A nanobody interface with a helix-turn-helix protein

A glutamate on a helix of the target, a helix-turn-helix protein, stood out in this site because it was hydrogen-bonded to both CDR1 and CDR3 of the starting nanobody. All structures described here were predicted by computer, and every outcome came from evaluating the modelled interface rather than from measurement.

Target sequence: MLRCVFIKLREVHIDTDSMLRYDYKEFSAALGKRVKLMRKERGLTLRALVVQHGFHLTQIQRIEKGDGVSVPTLLRIAEVFQIPVEKLIAGLGLVEGGGSRSKSSKK

Starting nanobody: EVQLVESGGGLVQPGRSLTLSCAASGSIDDFYRMGWYRQAPGKQRELVAAILYRRKTYADSVKGRFTISRDNAKNSIYLQMNSLRPEDTALYYCAREVGIFQDEYYWGQGTQVTVSS

The predicted pose of the binder on its target:
Amino acid sequence: MLRCVFIKLREVHIDTDSMLRYDYKEFSAALGKRVKLMRKERGLTLRALVVQHGFHLTQIQRIEKGDGVSVPTLLRIAEVFQIPVEKLIAGLGLVEGGGSRSKSSKK
Amino acid sequence: EVQLVESGGGLVQPGRSLTLSCAASGSIDDFYRMGWYRQAPGKQRELVAAILYRRKTYADSVKGRFTISRDNAKNSIYLQMNSLRPEDTALYYCAREVGIFQDEYYWGQGTQVTVSS
Repeated sequence: MLRCVFIKLREVHIDTDSMLRYDYKEFSAALGKRVKLMRKERGLTLRALVVQHGFHLTQIQRIEKGDGVSVPTLLRIAEVFQIPVEKLIAGLGLVEGGGSRSKSSKK
Repeated sequence: EVQLVESGGGLVQPGRSLTLSCAASGSIDDFYRMGWYRQAPGKQRELVAAILYRRKTYADSVKGRFTISRDNAKNSIYLQMNSLRPEDTALYYCAREVGIFQDEYYWGQGTQVTVSS
């Protein structure tokens, strides 16, 4: 709740262990995997994205490989999947401090 | 189809800790949203904690006390519950979205947590 967060900030303790941190290479790699998985779940070929949605084939291939994406293209991808862009990027690129996780597993 | 099996519930005194486990029969991937929900008698089922990739979210009532985690090698998620209170008494369910960003979930049968003197 925004009001709860606002109230919390007025009695602030600086907690550097909870600071958000992002890594763009991790973001781009994870986005590519997510886009590919979502596309395959819906039965969409790369050709269908080119023909039905006006993407260039190399553009989609680069995105799915994790080579990065422009903001306009990210918005277009969200439109293809008919989801809000905040869902499309949910949880991506977070590193230590923003998402505590067990040390029992490795990527 | 994915089956989810919760375990680790029980009767505990206030202030104690429990760890809930949820094992999935199918592959779980970081890109499927998974979470813990709870339902107290006469109440609606409510979100307790969720995990999607590296993002974790918590209900306000459990922030700072509960921690969700995922172990992909074991196809499992966990809920560490510390400083338990009587109001945490509920049937706890594990959930995983059926498809990425599709608003339908596989549900487990639930595990009972009772916090009482």

Numbering is sequential along each chain and follows no antibody scheme. The glutamate, target Glu41, bonded to binder Tyr32 and to the backbone of binder Ile100. In CDR3, Ile100 lay against target Leu37, Met38 and Glu41, and Phe101 against target Arg34, Met38, Ile83 and Lys87. Phe31 of CDR1 covered target Ala30, Lys33 and Arg34. In CDR2, Tyr53 rested on target Ala30, Gly91 and Leu92, while Arg54 formed a salt bridge with target Glu26 and a hydrogen bond to the backbone of target Leu94. Each substitution was made in the best binder so far, called the template, and judged against it.

The CDR1 substitution p.Phe31Trp increased predicted affinity. Tryptophan kept the contacts with target Ala30, Lys33 and Arg34 and also reached Leu37, while binder Tyr53 and Arg54 gained packing against target Glu26. The broad indole probably covered more of this helix face, where the aliphatic stems of lysine and arginine offer nonpolar surface. The variant became the template.

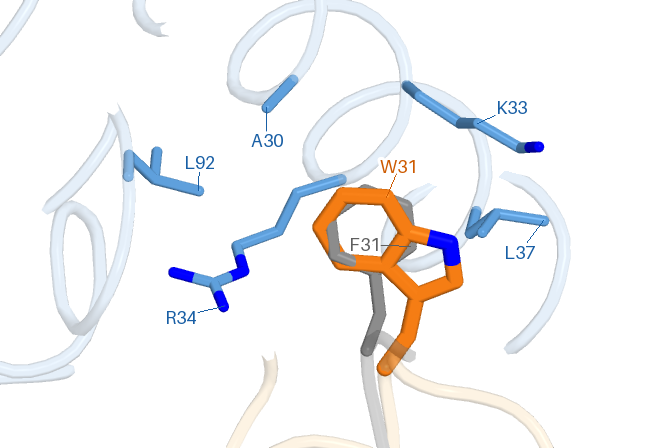
The p.Phe31Trp substitution, with the old side chain in gray, the new one in orange, and target Ala30, Lys33, Arg34 and Leu37 in blue. Each close-up shows one of several predicted models, with close polar atoms joined by dashes; a bond that most other predictions lack is treated as absent in the text.

In CDR3, p.Ile100Thr weakened the modelled interaction. Isoleucine had lain against target Leu37 and Met38, with its backbone bonded to Glu41 and Arg42. Threonine retained those bonds and added side-chain hydrogen bonds to the same partners, but lost Met38. The new polar contacts apparently did not repay the loss of hydrophobic packing.

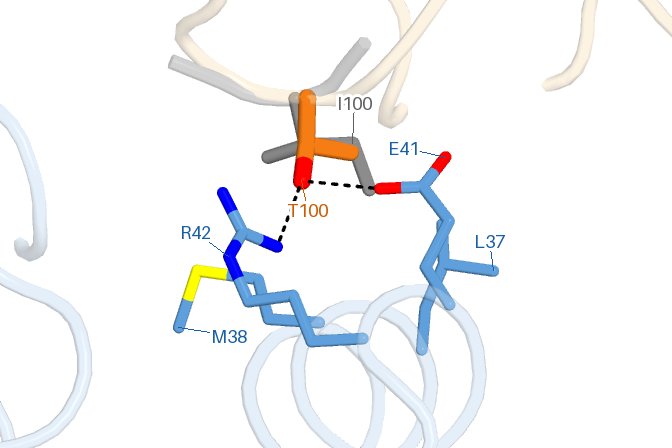
The p.Ile100Thr substitution beside target Leu37, Met38, Glu41 and Arg42.

The CDR2 variant p.Tyr53Met was disfavored by the calculation. In the template, tyrosine hydrogen-bonded to target Glu26 and spanned Glu26, Ala30, Gly91 and Leu92. Methionine held only the loop residues Gly91 and Leu92, and binder Arg54 lost its salt bridge to Glu26. The tyrosine may therefore have helped to position its neighbor.

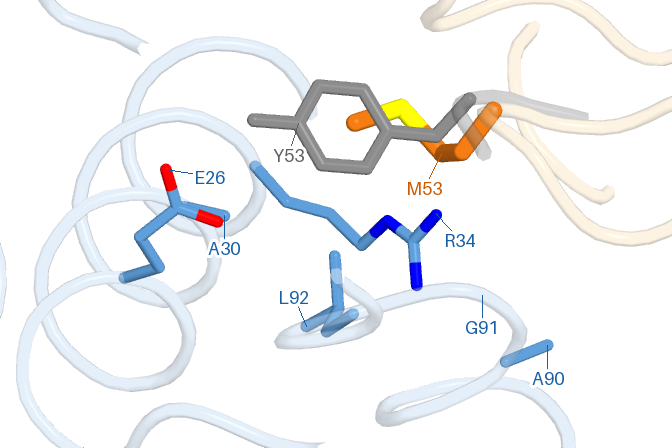
The p.Tyr53Met substitution with target Glu26, Ala30, Gly91 and Leu92.

With p.Tyr32Phe in CDR1, predicted binding was far weaker. Tyrosine had both touched and hydrogen-bonded to target Glu41, whereas the variant could not be placed reliably on the target. Since the two side chains differ only by a hydroxyl, its bond to the carboxylate was probably an important anchor.

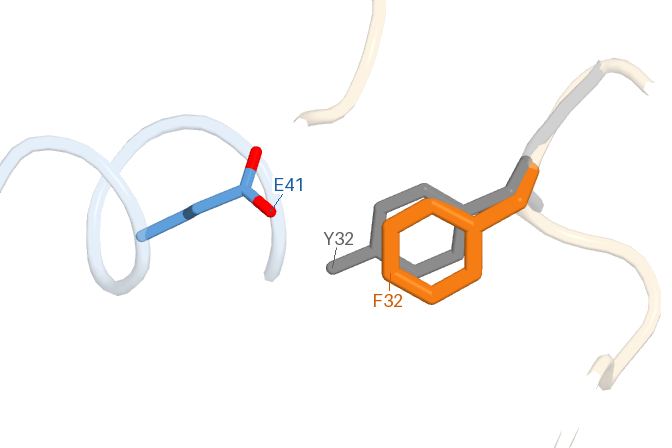
The p.Tyr32Phe variant laid onto the template's pose, next to target Glu41.

The same exchange in CDR2, p.Tyr53Phe, sharply decreased predicted affinity. No dependable binding geometry emerged. Phenylalanine preserved the ring that had rested on target Ala30, Gly91 and Leu92 but could not donate a hydrogen bond to Glu26, which suggested that aromatic packing alone was insufficient here.

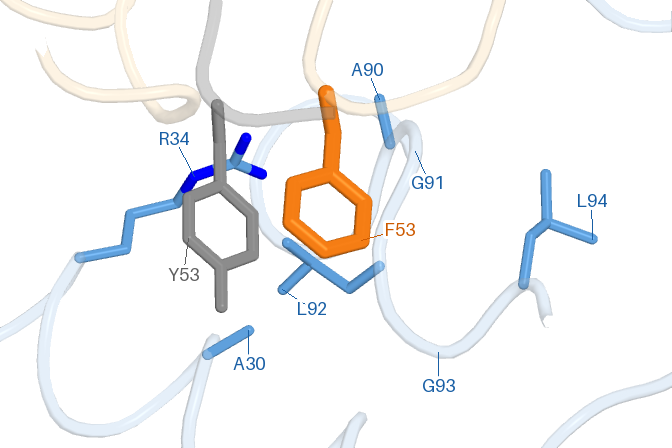
The p.Tyr53Phe substitution near target Ala30, Arg34, Gly91 and Leu92.

The substitution p.Tyr53Asn was computed to be highly unfavorable. The modelled complex was too uncertain for its contacts to be read. Asparagine can donate hydrogen bonds, but it was presumably too short to reach target Glu26 while also covering Gly91 and Leu92, as tyrosine had done.

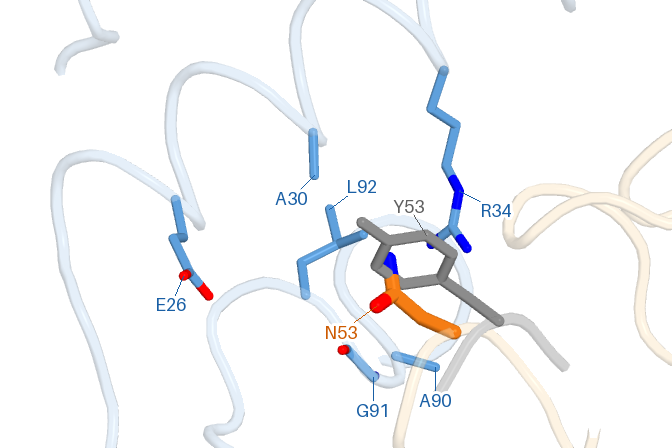
The p.Tyr53Asn substitution among target Glu26, Ala30, Gly91 and Leu92.

Further along CDR2, p.Arg55Phe made the modelled interaction much weaker. Arginine had only grazed target Glu86, Ala90, Gly91 and Leu94, yet the variant had no well-defined placement. Such light contacts did not explain so large an effect, although a rigid ring may have been hard to accommodate beside the target loop.

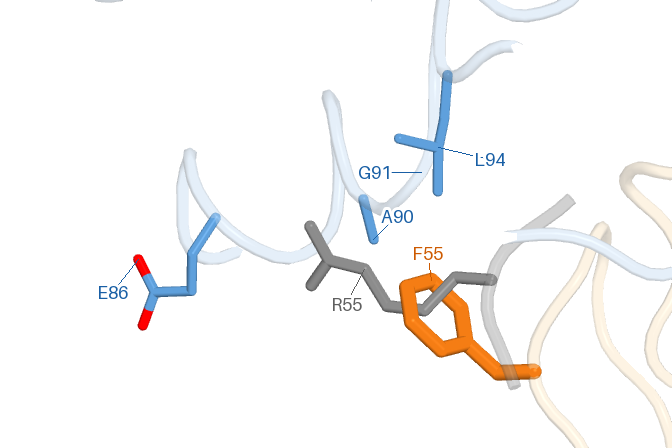
The p.Arg55Phe substitution with target Glu86, Ala90, Gly91 and Leu94.

In CDR1, p.Trp31Tyr was strongly disfavored by the calculation. Tryptophan had covered target Ala30, Lys33, Arg34 and Leu37, and with tyrosine the nanobody's position became uncertain. A smaller ring bearing a hydroxyl may have suited this patch poorly, since burying a hydroxyl without a partner is costly.

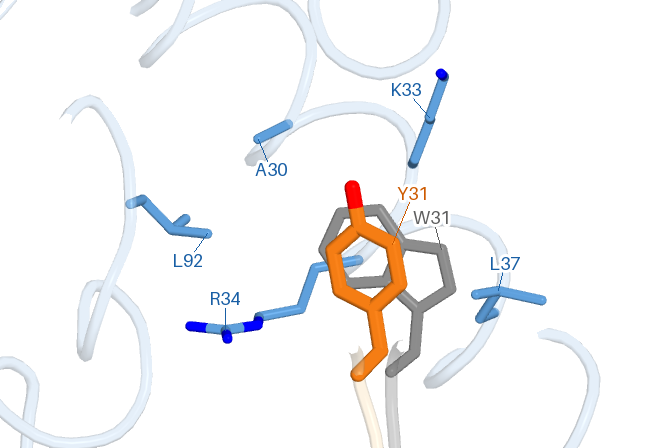
The p.Trp31Tyr substitution beside target Ala30, Lys33, Arg34 and Leu37.

The variant p.Arg55Thr left predicted affinity essentially unchanged. Of the arginine's faint contacts, threonine kept only target Gly91, and some packing was lost between binder Tyr53 and target Glu26 and between binder Arg54 and target Leu94. The positive charge at position 55 seemed dispensable, but the template was retained.

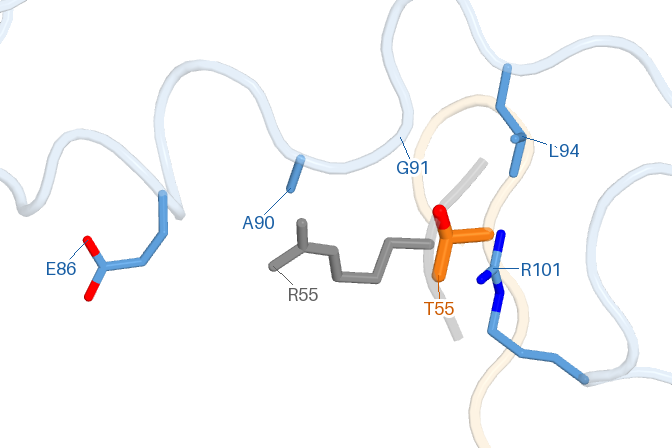
The p.Arg55Thr substitution near target Glu86, Ala90, Gly91 and Leu94.

With p.Arg55Leu, predicted binding was again about the same. Leucine brushed target Ala90, Gly91 and Leu94 as arginine had, with His13 in place of Glu86. A hydrophobic side chain apparently found little to bury itself against at this edge of the site, and the substitution was not carried forward.

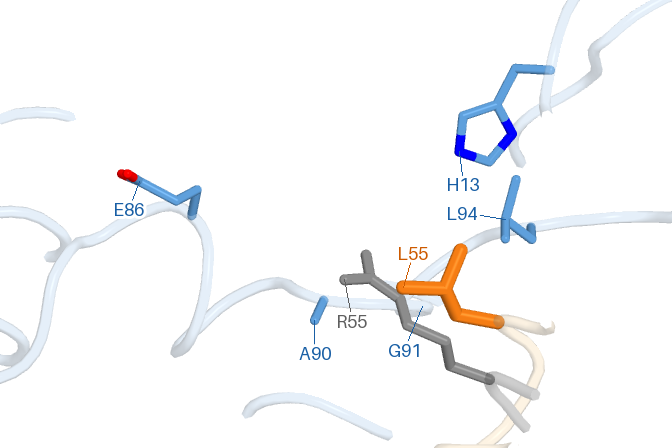
The p.Arg55Leu substitution with target His13, Ala90, Gly91 and Leu94.

The CDR3 substitution p.Phe101Gln decreased predicted affinity. Glutamine stayed against target Arg34 and Met38 and hydrogen-bonded to the backbone of Lys87, but gave up the ring's packing on Ile83 and Lys87. Binder Tyr32 also lost packing on target Glu41, as did binder Tyr53 and Arg54 on target Glu26. A hydrogen bond seemed a poor exchange for filling this largely nonpolar space.

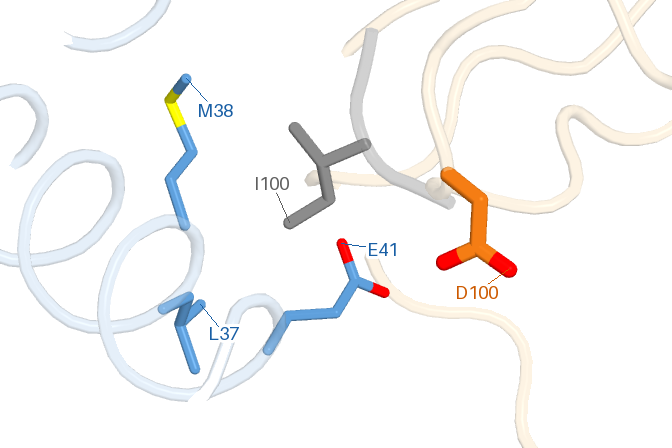
The p.Ile100Asp variant laid onto the template's pose, beside target Leu37, Met38 and Glu41.

Just before that glutamine variant in the series, and on the same template, p.Ile100Asp had been computed to be very unfavorable. It yielded no trustworthy complex. Aspartate would have put a negative charge where isoleucine met target Leu37 and Met38, close to the carboxylate of Glu41, so desolvation and charge repulsion were both plausible causes.

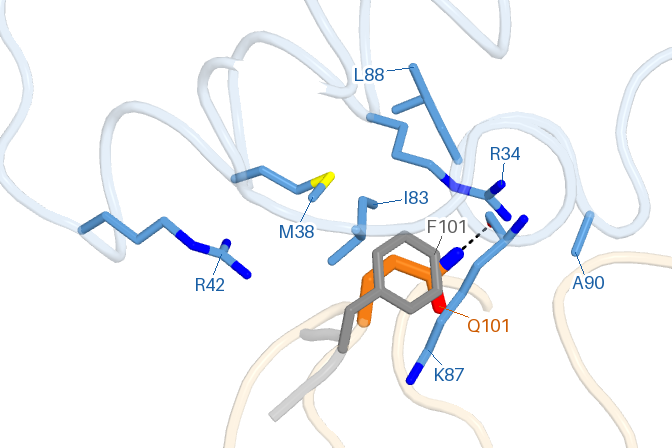
The p.Phe101Gln substitution among target Arg34, Met38, Ile83 and Lys87.

For p.Phe101Val, the modelled interaction was weaker. Valine touched the same target residues as phenylalanine, Arg34, Met38, Ile83 and Lys87, and its backbone gained a hydrogen bond to Arg42. As with glutamine, however, binder Tyr32, Tyr53 and Arg54 lost packing against their glutamates, while binder Arg55 settled onto target Gly91. The bulk of the ring may have set how the whole nanobody sat, a role that hydrophobicity alone could not fill.

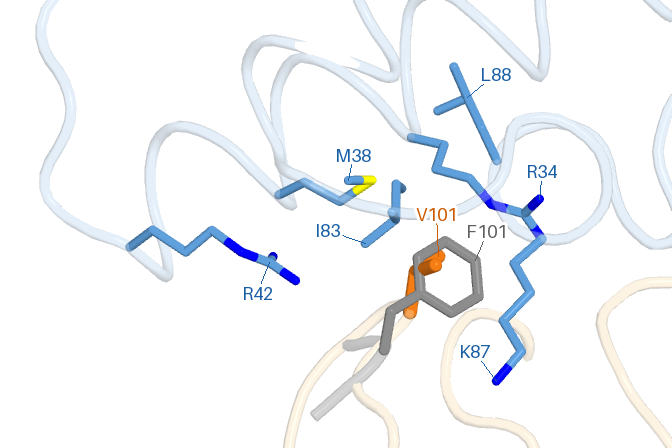
The p.Phe101Val substitution with target Arg34, Met38, Arg42, Ile83 and Lys87.

In CDR2, p.Arg55Ala was favored by the calculation. Alanine made only glancing contact with target Ala90 and Gly91, dropping Glu86 and Leu94, while binder Phe101 gained packing on target Leu88. A very small side chain perhaps let the nanobody settle in a way that threonine and leucine had not allowed. This variant became the template.

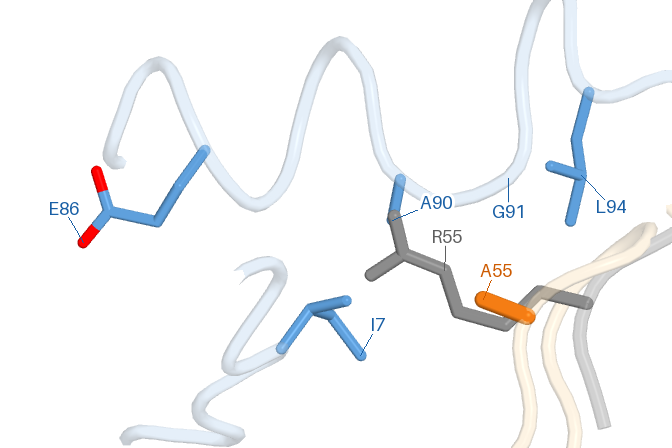
The p.Arg55Ala substitution near target Glu86, Ala90, Gly91 and Leu94.

With p.Ile100Met in CDR3, predicted binding was stronger. Methionine preserved the packing on target Leu37, Met38 and Glu41 and extended it to Arg34. The backbone hydrogen bond to Glu41 remained, although the one to Arg42 disappeared, as did the contact between binder Phe101 and target Leu88. A longer, flexible nonpolar chain probably followed the helix surface more closely than branched isoleucine. The substitution was carried into the template.

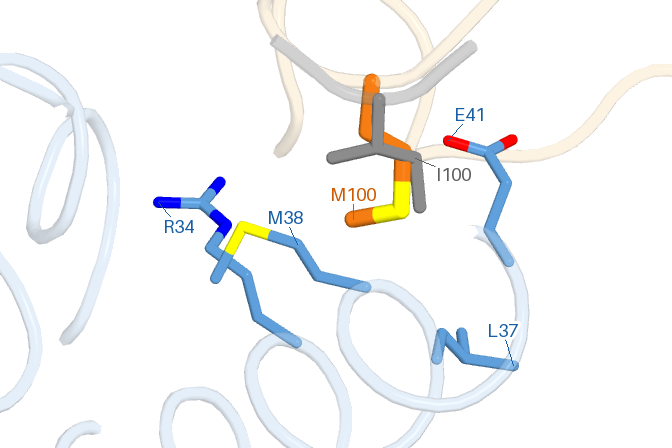
The p.Ile100Met substitution beside target Arg34, Leu37, Met38 and Glu41.

The reversion p.Trp31Phe was computed to be unfavorable. This time phenylalanine contacted the same target residues as tryptophan, including Leu37, so merely reaching that leucine could not explain the preference. Binder Leu52 gained packing on target Ala90, but binder Met100 lost target Arg34. The larger indole may have given fuller coverage of the helix and supported the fit of CDR3.

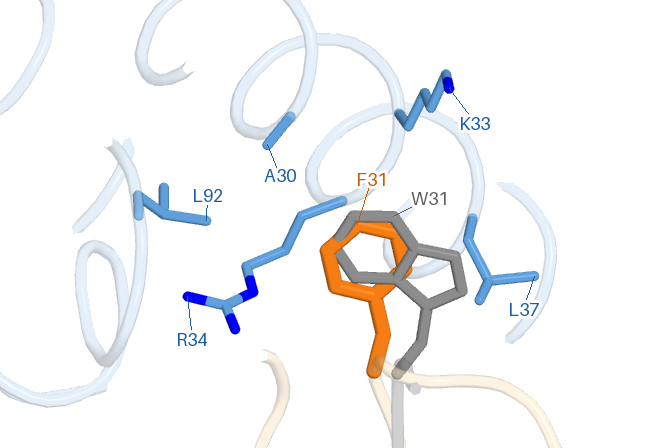
The p.Trp31Phe substitution with target Ala30, Lys33, Arg34 and Leu37.

The CDR2 variant p.Leu52Gln lowered predicted affinity. Leucine had lightly touched target Arg34, Ala90 and Gly91, whereas glutamine skimmed only Arg34, and binder Met100 lost packing on target Arg34 and Glu41. The leucine's contribution was thus probably indirect, through support of the neighboring binding loops.

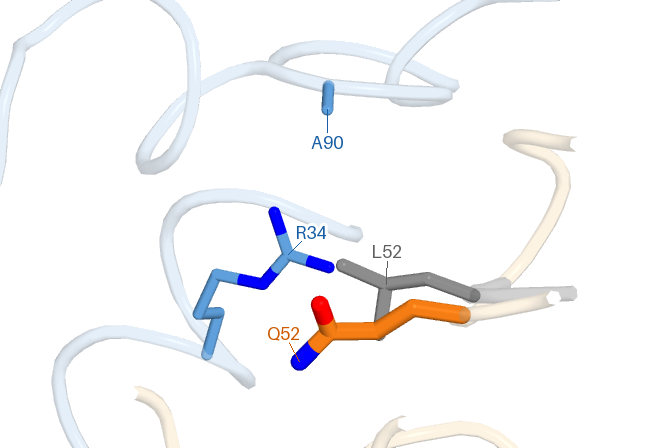
The p.Leu52Gln substitution near target Arg34 and Ala90.

In CDR1, p.Trp31Ser greatly weakened the modelled interaction. No reliable arrangement of the two proteins was obtained. Small, polar serine presumably left bare the stretch of target Ala30, Lys33, Arg34 and Leu37 that the indole had covered.

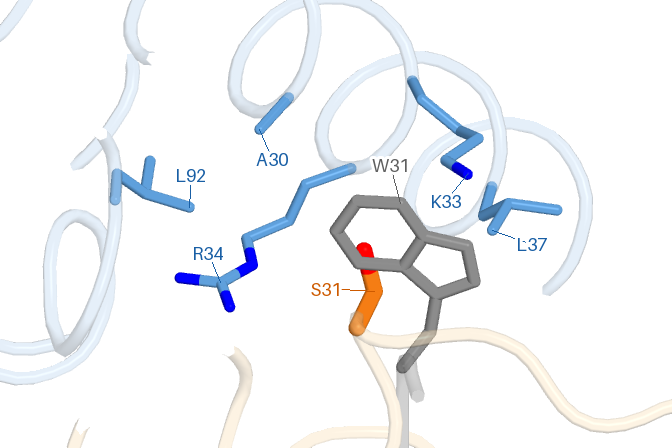
The p.Trp31Ser substitution beside target Ala30, Lys33, Arg34 and Leu37.

The best design of the series was p.Phe31Trp + p.Arg55Ala + p.Ile100Met. Its predicted binding was far stronger than that of the starting nanobody, and its interface was modelled with confidence.

Final nanobody: EVQLVESGGGLVQPGRSLTLSCAASGSIDDWYRMGWYRQAPGKQRELVAAILYRAKTYADSVKGRFTISRDNAKNSIYLQMNSLRPEDTALYYCAREVGMFQDEYYWGQGTQVTVSS

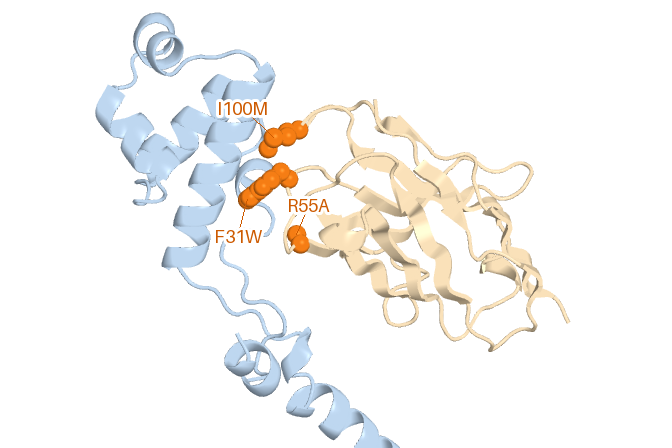
The whole final complex, with the target in pale blue, the binder in pale orange, and the side chains of binder Trp31, Ala55 and Met100 as orange spheres.

Overall, the predictions favored a binder that laid large nonpolar side chains along the target helix from Ala30 to Glu41. They preferred tryptophan at binder position 31 over target Ala30, Lys33, Arg34 and Leu37, methionine at position 100 across Arg34, Leu37, Met38 and Glu41, and phenylalanine at position 101 bridging to Ile83 and Lys87. Around this core they favored specific partners for the target's glutamates: binder Tyr32 and the backbone of residue 100 for Glu41, and binder Tyr53 for Glu26. Binder Arg54 also paired with Glu26, although it was never varied. At the margin, leucine was preferred to glutamine at position 52, and alanine did best at position 55.

The calculations disfavored removing the hydroxyl of Tyr32 or Tyr53, shrinking the aromatic side chains at positions 31 and 101, and placing a phenyl ring at position 55. They also disfavored a negative charge at position 100 and the polar replacements tried at positions 100 and 101, even where these formed new hydrogen bonds.